# Recognition of a DUF6916 protein by a helical minibinder

The target was a DUF6916 domain-containing protein from Sphingomonadales, or possibly one domain of it. Its binding site lay across β-strands and their adjoining loops.

Target sequence: MSDLTVDDFAVGEDYSVGAAEGLVLHLDLVQPLPQAVREGGGFRLEFVGPTAPVLPQAIYALSRDGEQRDIFLVPVARDARGVRYEAIFN

Starting binder, 91 residues: SLEEKIEEIREIKGIEKERKEKIIKLLREAEEKYDKNPDFDINKIFEKIREEMREIMAELAKKMSEAERQKIIRELYGVVTTAYFEMVDRR

Computed backbone of the complex, before any changes:
């Protein structure tokens, strides 16, 4: 079973969304979740994307440096930088 | 409406009533404060709601299968995020 860890993600880097031509999400937060039961420790990610479109909650193929990962994203906020999404690994 | 979203939250099985009521209280607070003051930082209240939801997610992971908790998590997050965007995108 393939398990993702914090090392699979780079804060400050952009991720392409496979099904959304030209849509890029910027990873600006990786935070540990110490109460999670996940082997190796839980964590959460926050990505920022454009103000529009708002991606509905779903699994998306996110790519960086030719590596693609399926990530469940939830739109959680709108602010001056755009739409913020959360992914949780617990 | 917010009342419809509150009823949806109450109907979600597998989450303790006290946890649901804490989220509901915060949702009502967000609507009240945002209606009174459009400059109120509604994102701060929703950050608190998300902290509660993450605690719920951690509790569910200890006691049920991934498939069972994913159904609950998607229902809860879906209702809360719909309420959020309805508040901030209100016209």
């Amino acid at each position: 079973m393939s398990d993702l860890t914090v090392d699979d993600f780079a804060v400050g880097e952009d991720y392409s969304v496979g099904a959304a031509e030209g849509l890029v999400l910027h990873l600006d937060l990786v935070q540990p979740l110490p109460q999670a039961v996940r082997e190796g420790g839980g964590f959460r990610l926050e990505f920022v994307g454009p103000t529009a479109p708002v991606l509905p909650q779903a699994i998306y193929a996110l790519s960086r440096d030719g590596e693609q990962r399926d990530i469940f994203l939830v739109p959680v906020a709108r602010d001056a930088r755009g739409v913020r999404y959360e992914a949780i690994f617990n | 409406s917010l009342e419809e979203k509150i009823e949806e939250i109450r109907e979600i099985k597998g989450i303790e009533k006290e946890r649901k009521e804490k989220i509901i209280k915060l949702l009502r607070e967000a609507e009240e404060k945002y209606d009174k003051n459009p400059d109120f930082d509604i994102n701060k209240i929703f950050e608190k709601i998300r902290e509660e939801m993450r605690e719920i997610m951690a509790e569910l992971a200890k006691k049920m299968s991934e498939a069972e908790r994913q159904k609950i998590i998607r229902e809860l997050y879906g209702v809360v995020t719909t309420a959020y965007f309805e508040m901030v995108d209100r016209r």

The target's strands presented nonpolar residues (F72, V74, P75, V76, I88) alongside charged ones (R44, R78, E86), and binder helices 3 and 4 lay against them. All structures and effects on binding described here came from computation, not measurement. Each mutant was compared with the parent sequence, meaning the best design up to that point.

## 1. R54G

With R54G, the binder was predicted to bind less strongly. The arginine, in helix 3, had formed a salt bridge with target E86 and rested against I88 and the like-charged R44. Glycine, having no side chain, kept none of these contacts, which probably explained the loss.

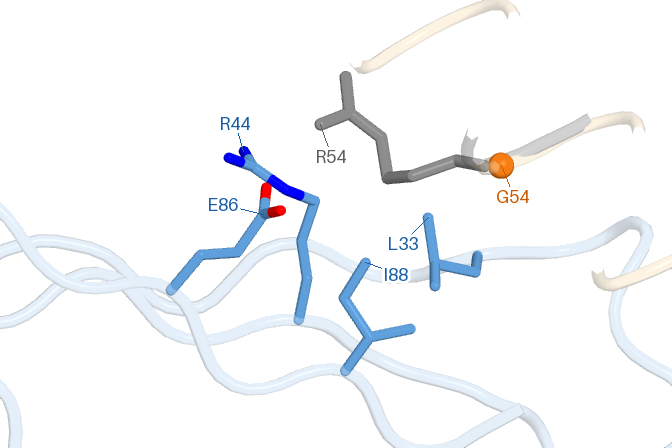
R54G, with the old residue gray, the new one orange, and target L33, R44, E86 and I88 blue. These views use one predicted model apiece and draw its polar contacts as dashes; a bond that most other predictions lack is treated as absent in the text.

## 2. R50M

Under R50M, the predicted affinity hardly moved. Methionine in helix 3 still lay against target V76 but gave up arginine's hydrogen bond to its backbone, while binder T81 gained contact with V76. The bond appeared dispensable or compensated, and the parent sequence was kept.

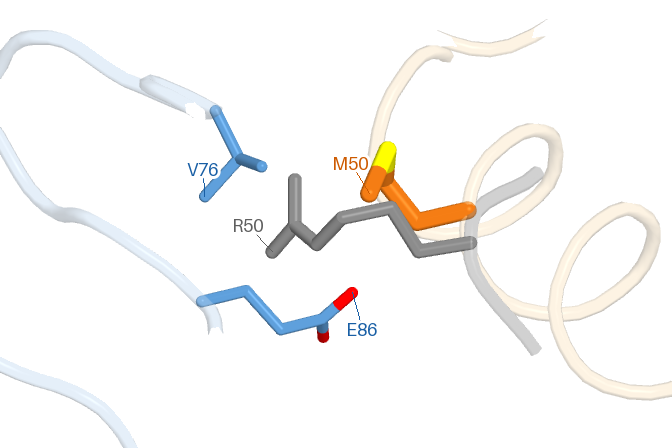
R50M beside target V76 and E86.

## 3. A61Q

The A61Q mutant, set against the parent sequence, was modelled as a roughly equivalent binder. Alanine in helix 3 had only grazed target V37, whereas glutamine reached both V37 and N90. Binder K62 lost its own contact with V37, perhaps offsetting the gain. The change was not retained.

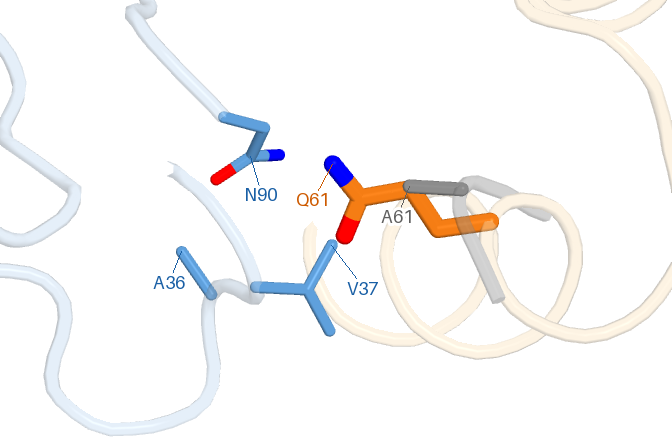
A61Q near target A36, V37 and N90.

## 4. Y84M

Introduced into helix 4, Y84M left the computed affinity largely conserved. Tyrosine had touched target V76 and A77 and hydrogen-bonded to the R78 backbone; methionine found no lasting partner. The binder shifted, losing the hydrogen bonds from its N43 and R50 while its E66 gained one to the backbone of target E39. These contacts did not explain the tolerance, and Y84 stayed.

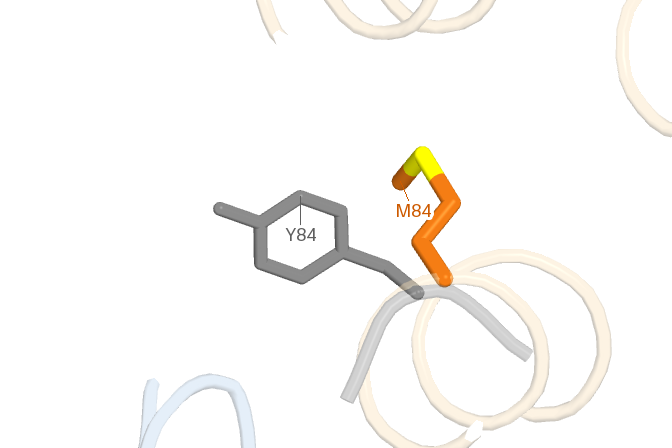
Y84M, with the old binder superimposed on the new pose.

## 5. R54K

When the binder carried R54K, it was expected to bind far less strongly. Lysine kept a positive charge near target R44 but lost the E86 salt bridge and the packing against R44 and I88. Repulsion without compensation may have made this seemingly conservative change so costly.

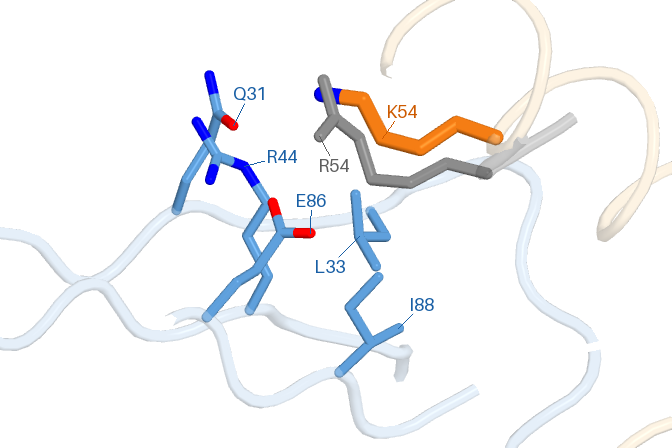
R54K among target Q31, L33, R44, E86 and I88.

## 6. R54F/R69A

Under R54F/R69A, the predicted affinity moved downward. Phenylalanine covered target L33, R44, E86 and I88 but offered the E86 carboxylate no polar partner. In helix 4, R69A removed a glancing contact with target N90. The two effects were not separated, although packing alone seemed insufficient at position 54.

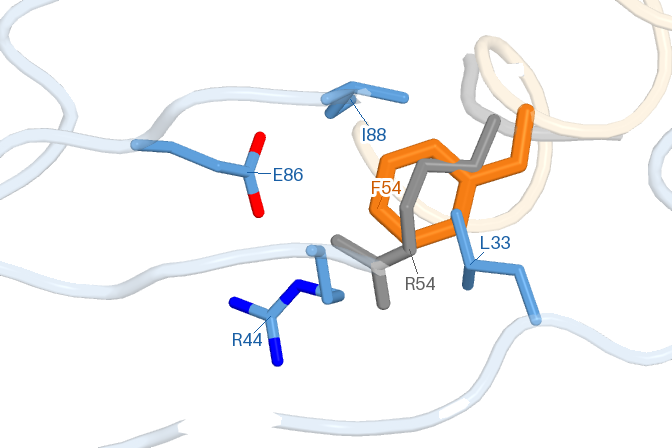
R54F against target L33, R44, E86 and I88.

## 7. R50Y/R54E

The R50Y/R54E mutant was predicted to be a far weaker binder than the parent sequence, and it could not be placed reliably on the target. The two arginines had engaged target V76 and E86, respectively. Glutamate would plausibly repel E86, but the tyrosine could also have contributed.

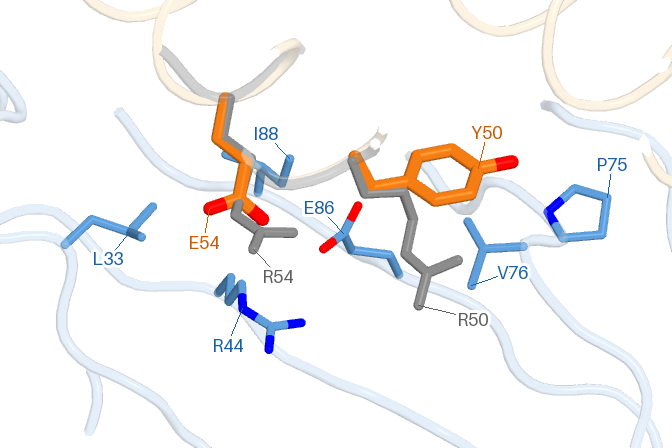
R50Y/R54E overlaid on the earlier pose, near target R44, V76, E86 and I88.

## 8. M57Y/F85L

Introduced together, M57Y/F85L severely compromised the modelled affinity. Tyrosine in helix 3 kept methionine's contact with target I88 and added N90. In helix 4, phenylalanine had spanned target V54, P75 and R78, but leucine reached only V54, and binder N43 lost its hydrogen bond to R78. The missing ring was a plausible cause, though it was not tested alone.

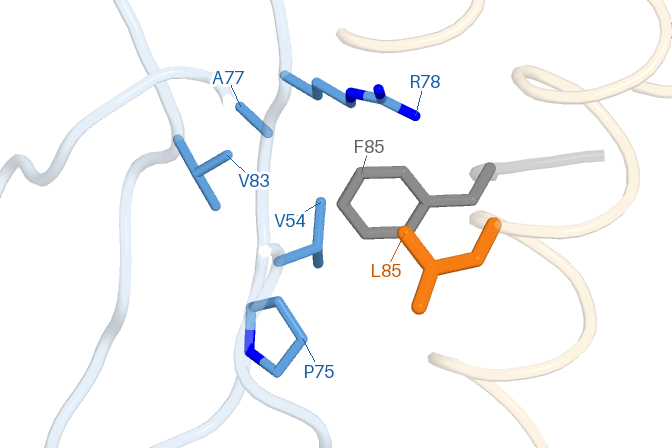
F85L beside target V54, P75 and R78.

## 9. E66K/F85Y

With E66K/F85Y, both in helix 4, the binder was predicted to bind more strongly. Tyrosine preserved the ring's contacts with target V54, P75 and R78 and added a hydrogen bond to the P75 backbone. Position 66, previously without a steady partner, now put a positive charge near target R38. Chemistry pointed to the tyrosine, but neither change was isolated. Both entered the parent sequence.

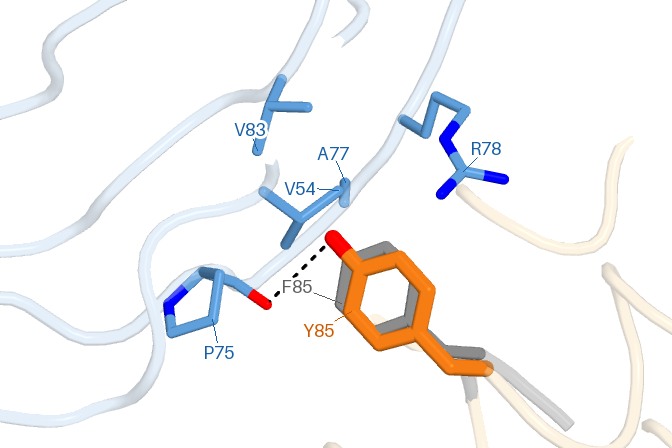
F85Y beside target V54, P75 and R78.

## 10. K66R

Under K66R, the computed affinity stayed about level. Arginine, like lysine, held a positive charge close to target R38, so the local chemistry was little altered. K66 was retained.

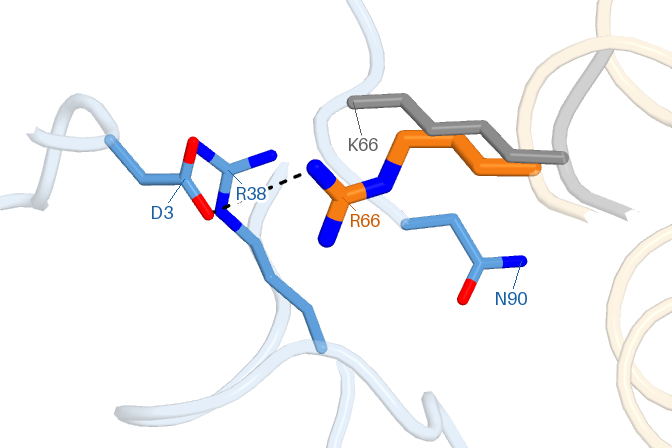
K66R near target D3, R38 and N90.

## 11. N43D/R54D

Set against the parent sequence, N43D/R54D was a far weaker binder in the predictions, with no dependable binding geometry. In helix 3, N43 had hydrogen-bonded to the backbone of target R78, and R54 had paired with E86. Aspartate lacks asparagine's side-chain donor and reverses arginine's charge, so either change could have done harm.

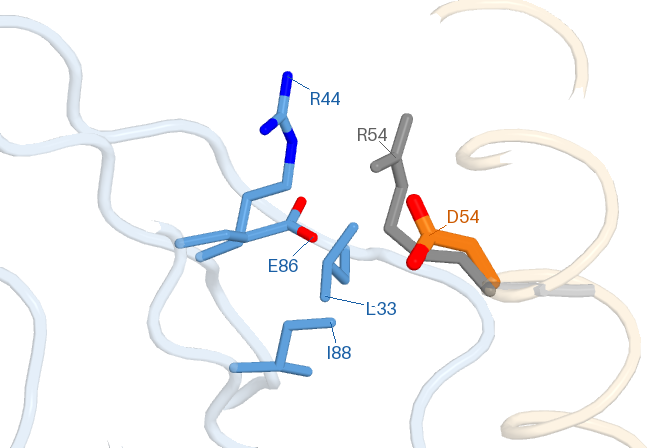
R54D overlaid on the earlier pose, with target L33, R44, E86 and I88.

## 12. E8L/Y85L

Introduced into the binder, E8L/Y85L gave a greatly reduced predicted affinity. Position 8, in helix 1, made no sustained target contact before or after. Leucine 85 touched target V54 but lost P75 and R78, and the hydrogen bond from binder N43 disappeared again. The resemblance to mutant 8 suggested that this patch favored a broad aromatic ring over a shorter, branched side chain.

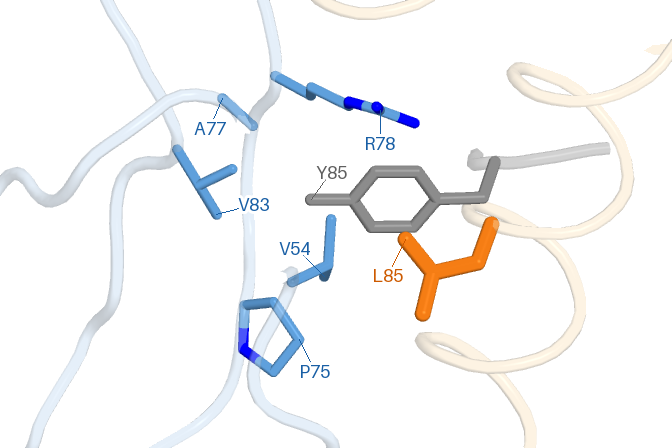
Y85L beside target V54, P75 and R78.

## 13. Y84H/D89S

When the binder carried Y84H/D89S, it was expected to bind much less strongly, and its position became uncertain. Both helix 4 residues had held target R78, Y84 through a hydrogen bond to its backbone and D89 through a salt bridge. Histidine is shorter than tyrosine and serine is uncharged, so both links may have failed together.

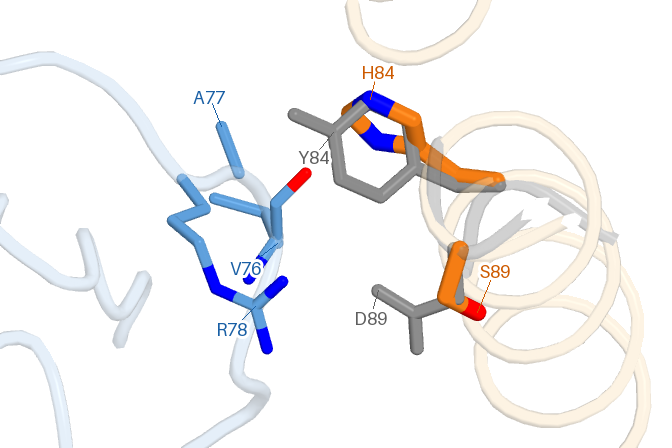
Y84H/D89S overlaid on the earlier pose, with target V76, A77 and R78.

## 14. R54Y

Under R54Y, the predicted affinity moved upward. Tyrosine lay against target L33, R44, E86 and I88, as phenylalanine had, but also hydrogen-bonded to R44 and E86. Its hydroxyl can both donate and accept, which probably let it replace the salt bridge without repelling R44. Nearby, binder E55 gained a hydrogen bond to target Q35, and binder A58 settled against the same residue. This mutant became the parent sequence.

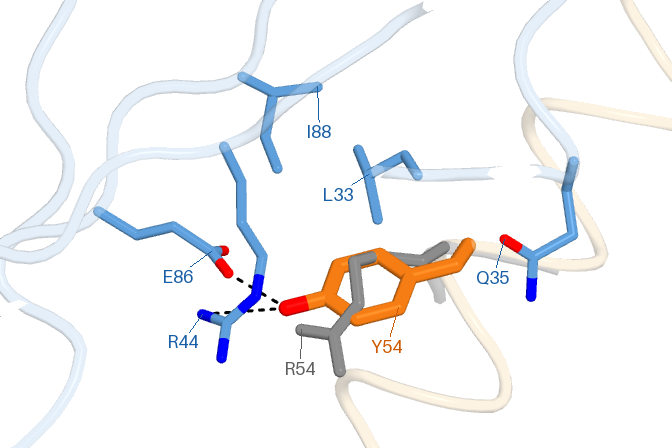
R54Y among target L33, Q35, R44, E86 and I88.

## 15. M57A/T81F/Y85F

The M57A/T81F/Y85F mutant was modelled as a stronger binder than the parent sequence. In helix 4, F81 covered target V74 and V76, where threonine had touched only V74, and F85 kept its packing without the hydrogen bond to P75. Alanine 57 gave up methionine's contact with target I88 and only brushed N90.

Elsewhere, binder R50 gained salt bridges to target E46 and E86, and binder R69 hydrogen-bonded to the backbone of target N90. Better burial of the valines and the new polar links may both have helped, but no single change could be credited. All three were carried forward.

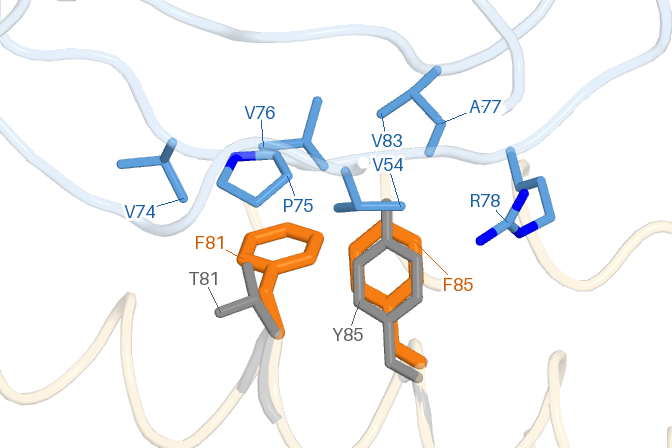
T81F and Y85F against target V54, V74, P75, V76 and R78.

## 16. N43Q/R74E

Introduced together, N43Q/R74E sharply lowered the computed affinity. The longer glutamine lost the hydrogen bond to the backbone of target R78 and merely skimmed V76 and A77. In helix 4, E74 retained arginine's packing against target F72 and its main-chain hydrogen bond to Q57. Binder A58 also parted from target Q35. The lost contacts, the charge reversal or both could have been responsible.

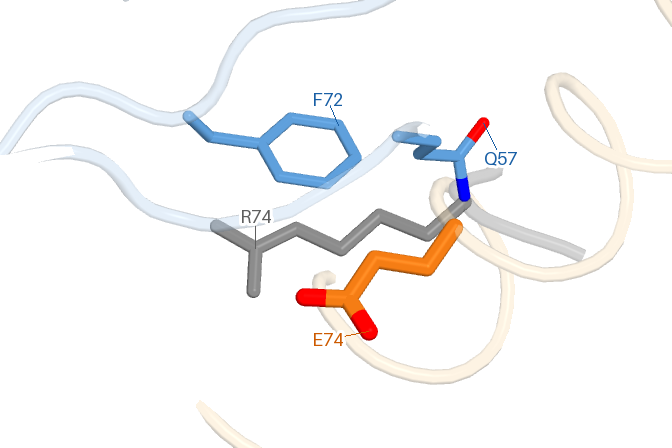
R74E beside target Q57 and F72.

## 17. Y54K

With Y54K, the binder was predicted to bind less strongly. Lysine this time paired with target E86 and touched I88, but it lost the ring's packing against L33 and R44 and brought like charge back beside R44. Binder E55 and A58 also released target Q35. A salt bridge apparently could not replace tyrosine's broader fit.

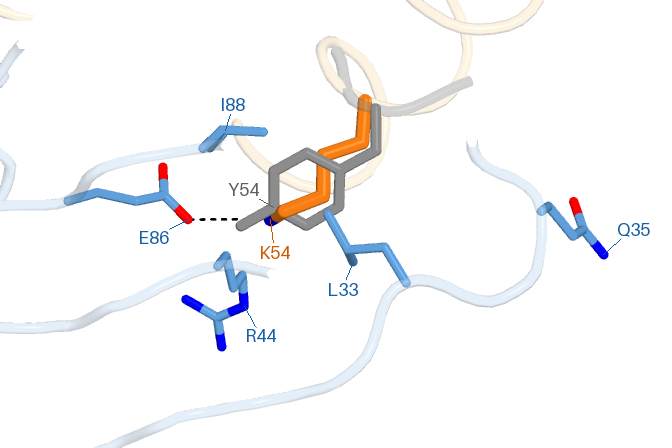
Y54K among target L33, Q35, R44, E86 and I88.

## 18. R74E/D89P

Under R74E/D89P, the modelled affinity moved downward. E74 again kept the contacts with target Q57 and F72. Proline removed the salt bridge to target R78 and may have distorted the end of helix 4. Binder V88 and R90 gained contacts with R78, but binder N43 lost its bond there, and binder Y77 left target I88. The share due to each change remained unresolved.

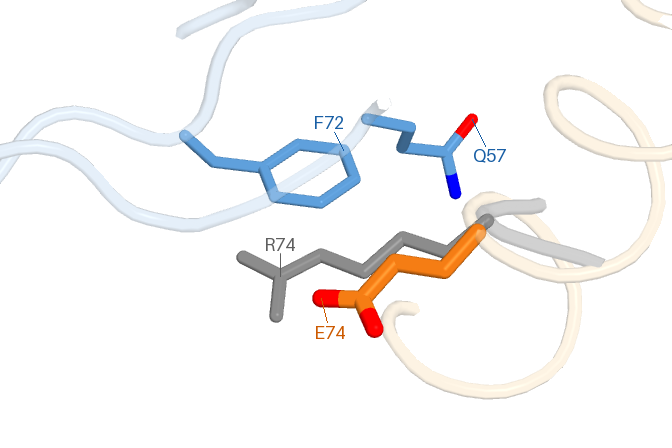
R74E near target Q57 and F72.

## The resulting design and the target's preferences

Mutant 15 was the best design, with a confidently modelled interface and far stronger predicted binding than the starting binder. Its net changes were R54Y/M57A/E66K/T81F, position 85 having returned to phenylalanine.

Final sequence: SLEEKIEEIREIKGIEKERKEKIIKLLREAEEKYDKNPDFDINKIFEKIREEMYEIAAELAKKMSKAERQKIIRELYGVVFTAYFEMVDRR

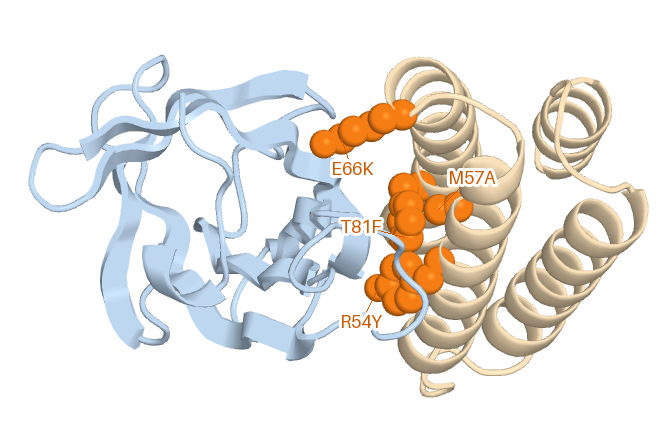
The final complex, with the target pale blue, the binder pale orange and side chains differing from the start as orange spheres.

The predictions most clearly favored tyrosine at binder position 54, where it combined packing against target L33, R44 and I88 with a hydrogen bond to E86. Arginine served less well, glycine and lysine were poorer still, and mutants containing phenylalanine or an acidic residue there also lost ground. At position 85, either phenylalanine or tyrosine covered target V54, P75 and R78, whereas both mutants with leucine fared badly. Binder F81 over target V74 and V76, together with a small residue at 57, was favored as part of a combination, and binder Y77 added another ring against target V74 and I88.

Polar contacts surrounded these rings. Binder N43 and Y84 hydrogen-bonded to the backbone of target R78, and binder D89 paired with its charge, while binder R50 bridged target E46 and E86. Single changes at binder positions 50, 61, 66 and 84 were tolerated in earlier parent sequences. Every mutant that altered N43, R74 or D89 was predicted to be weaker, although each carried two changes. The predictions therefore favored keeping those three residues, covering the nonpolar strand surface with aromatic side chains, and avoiding negative charge opposite target E86.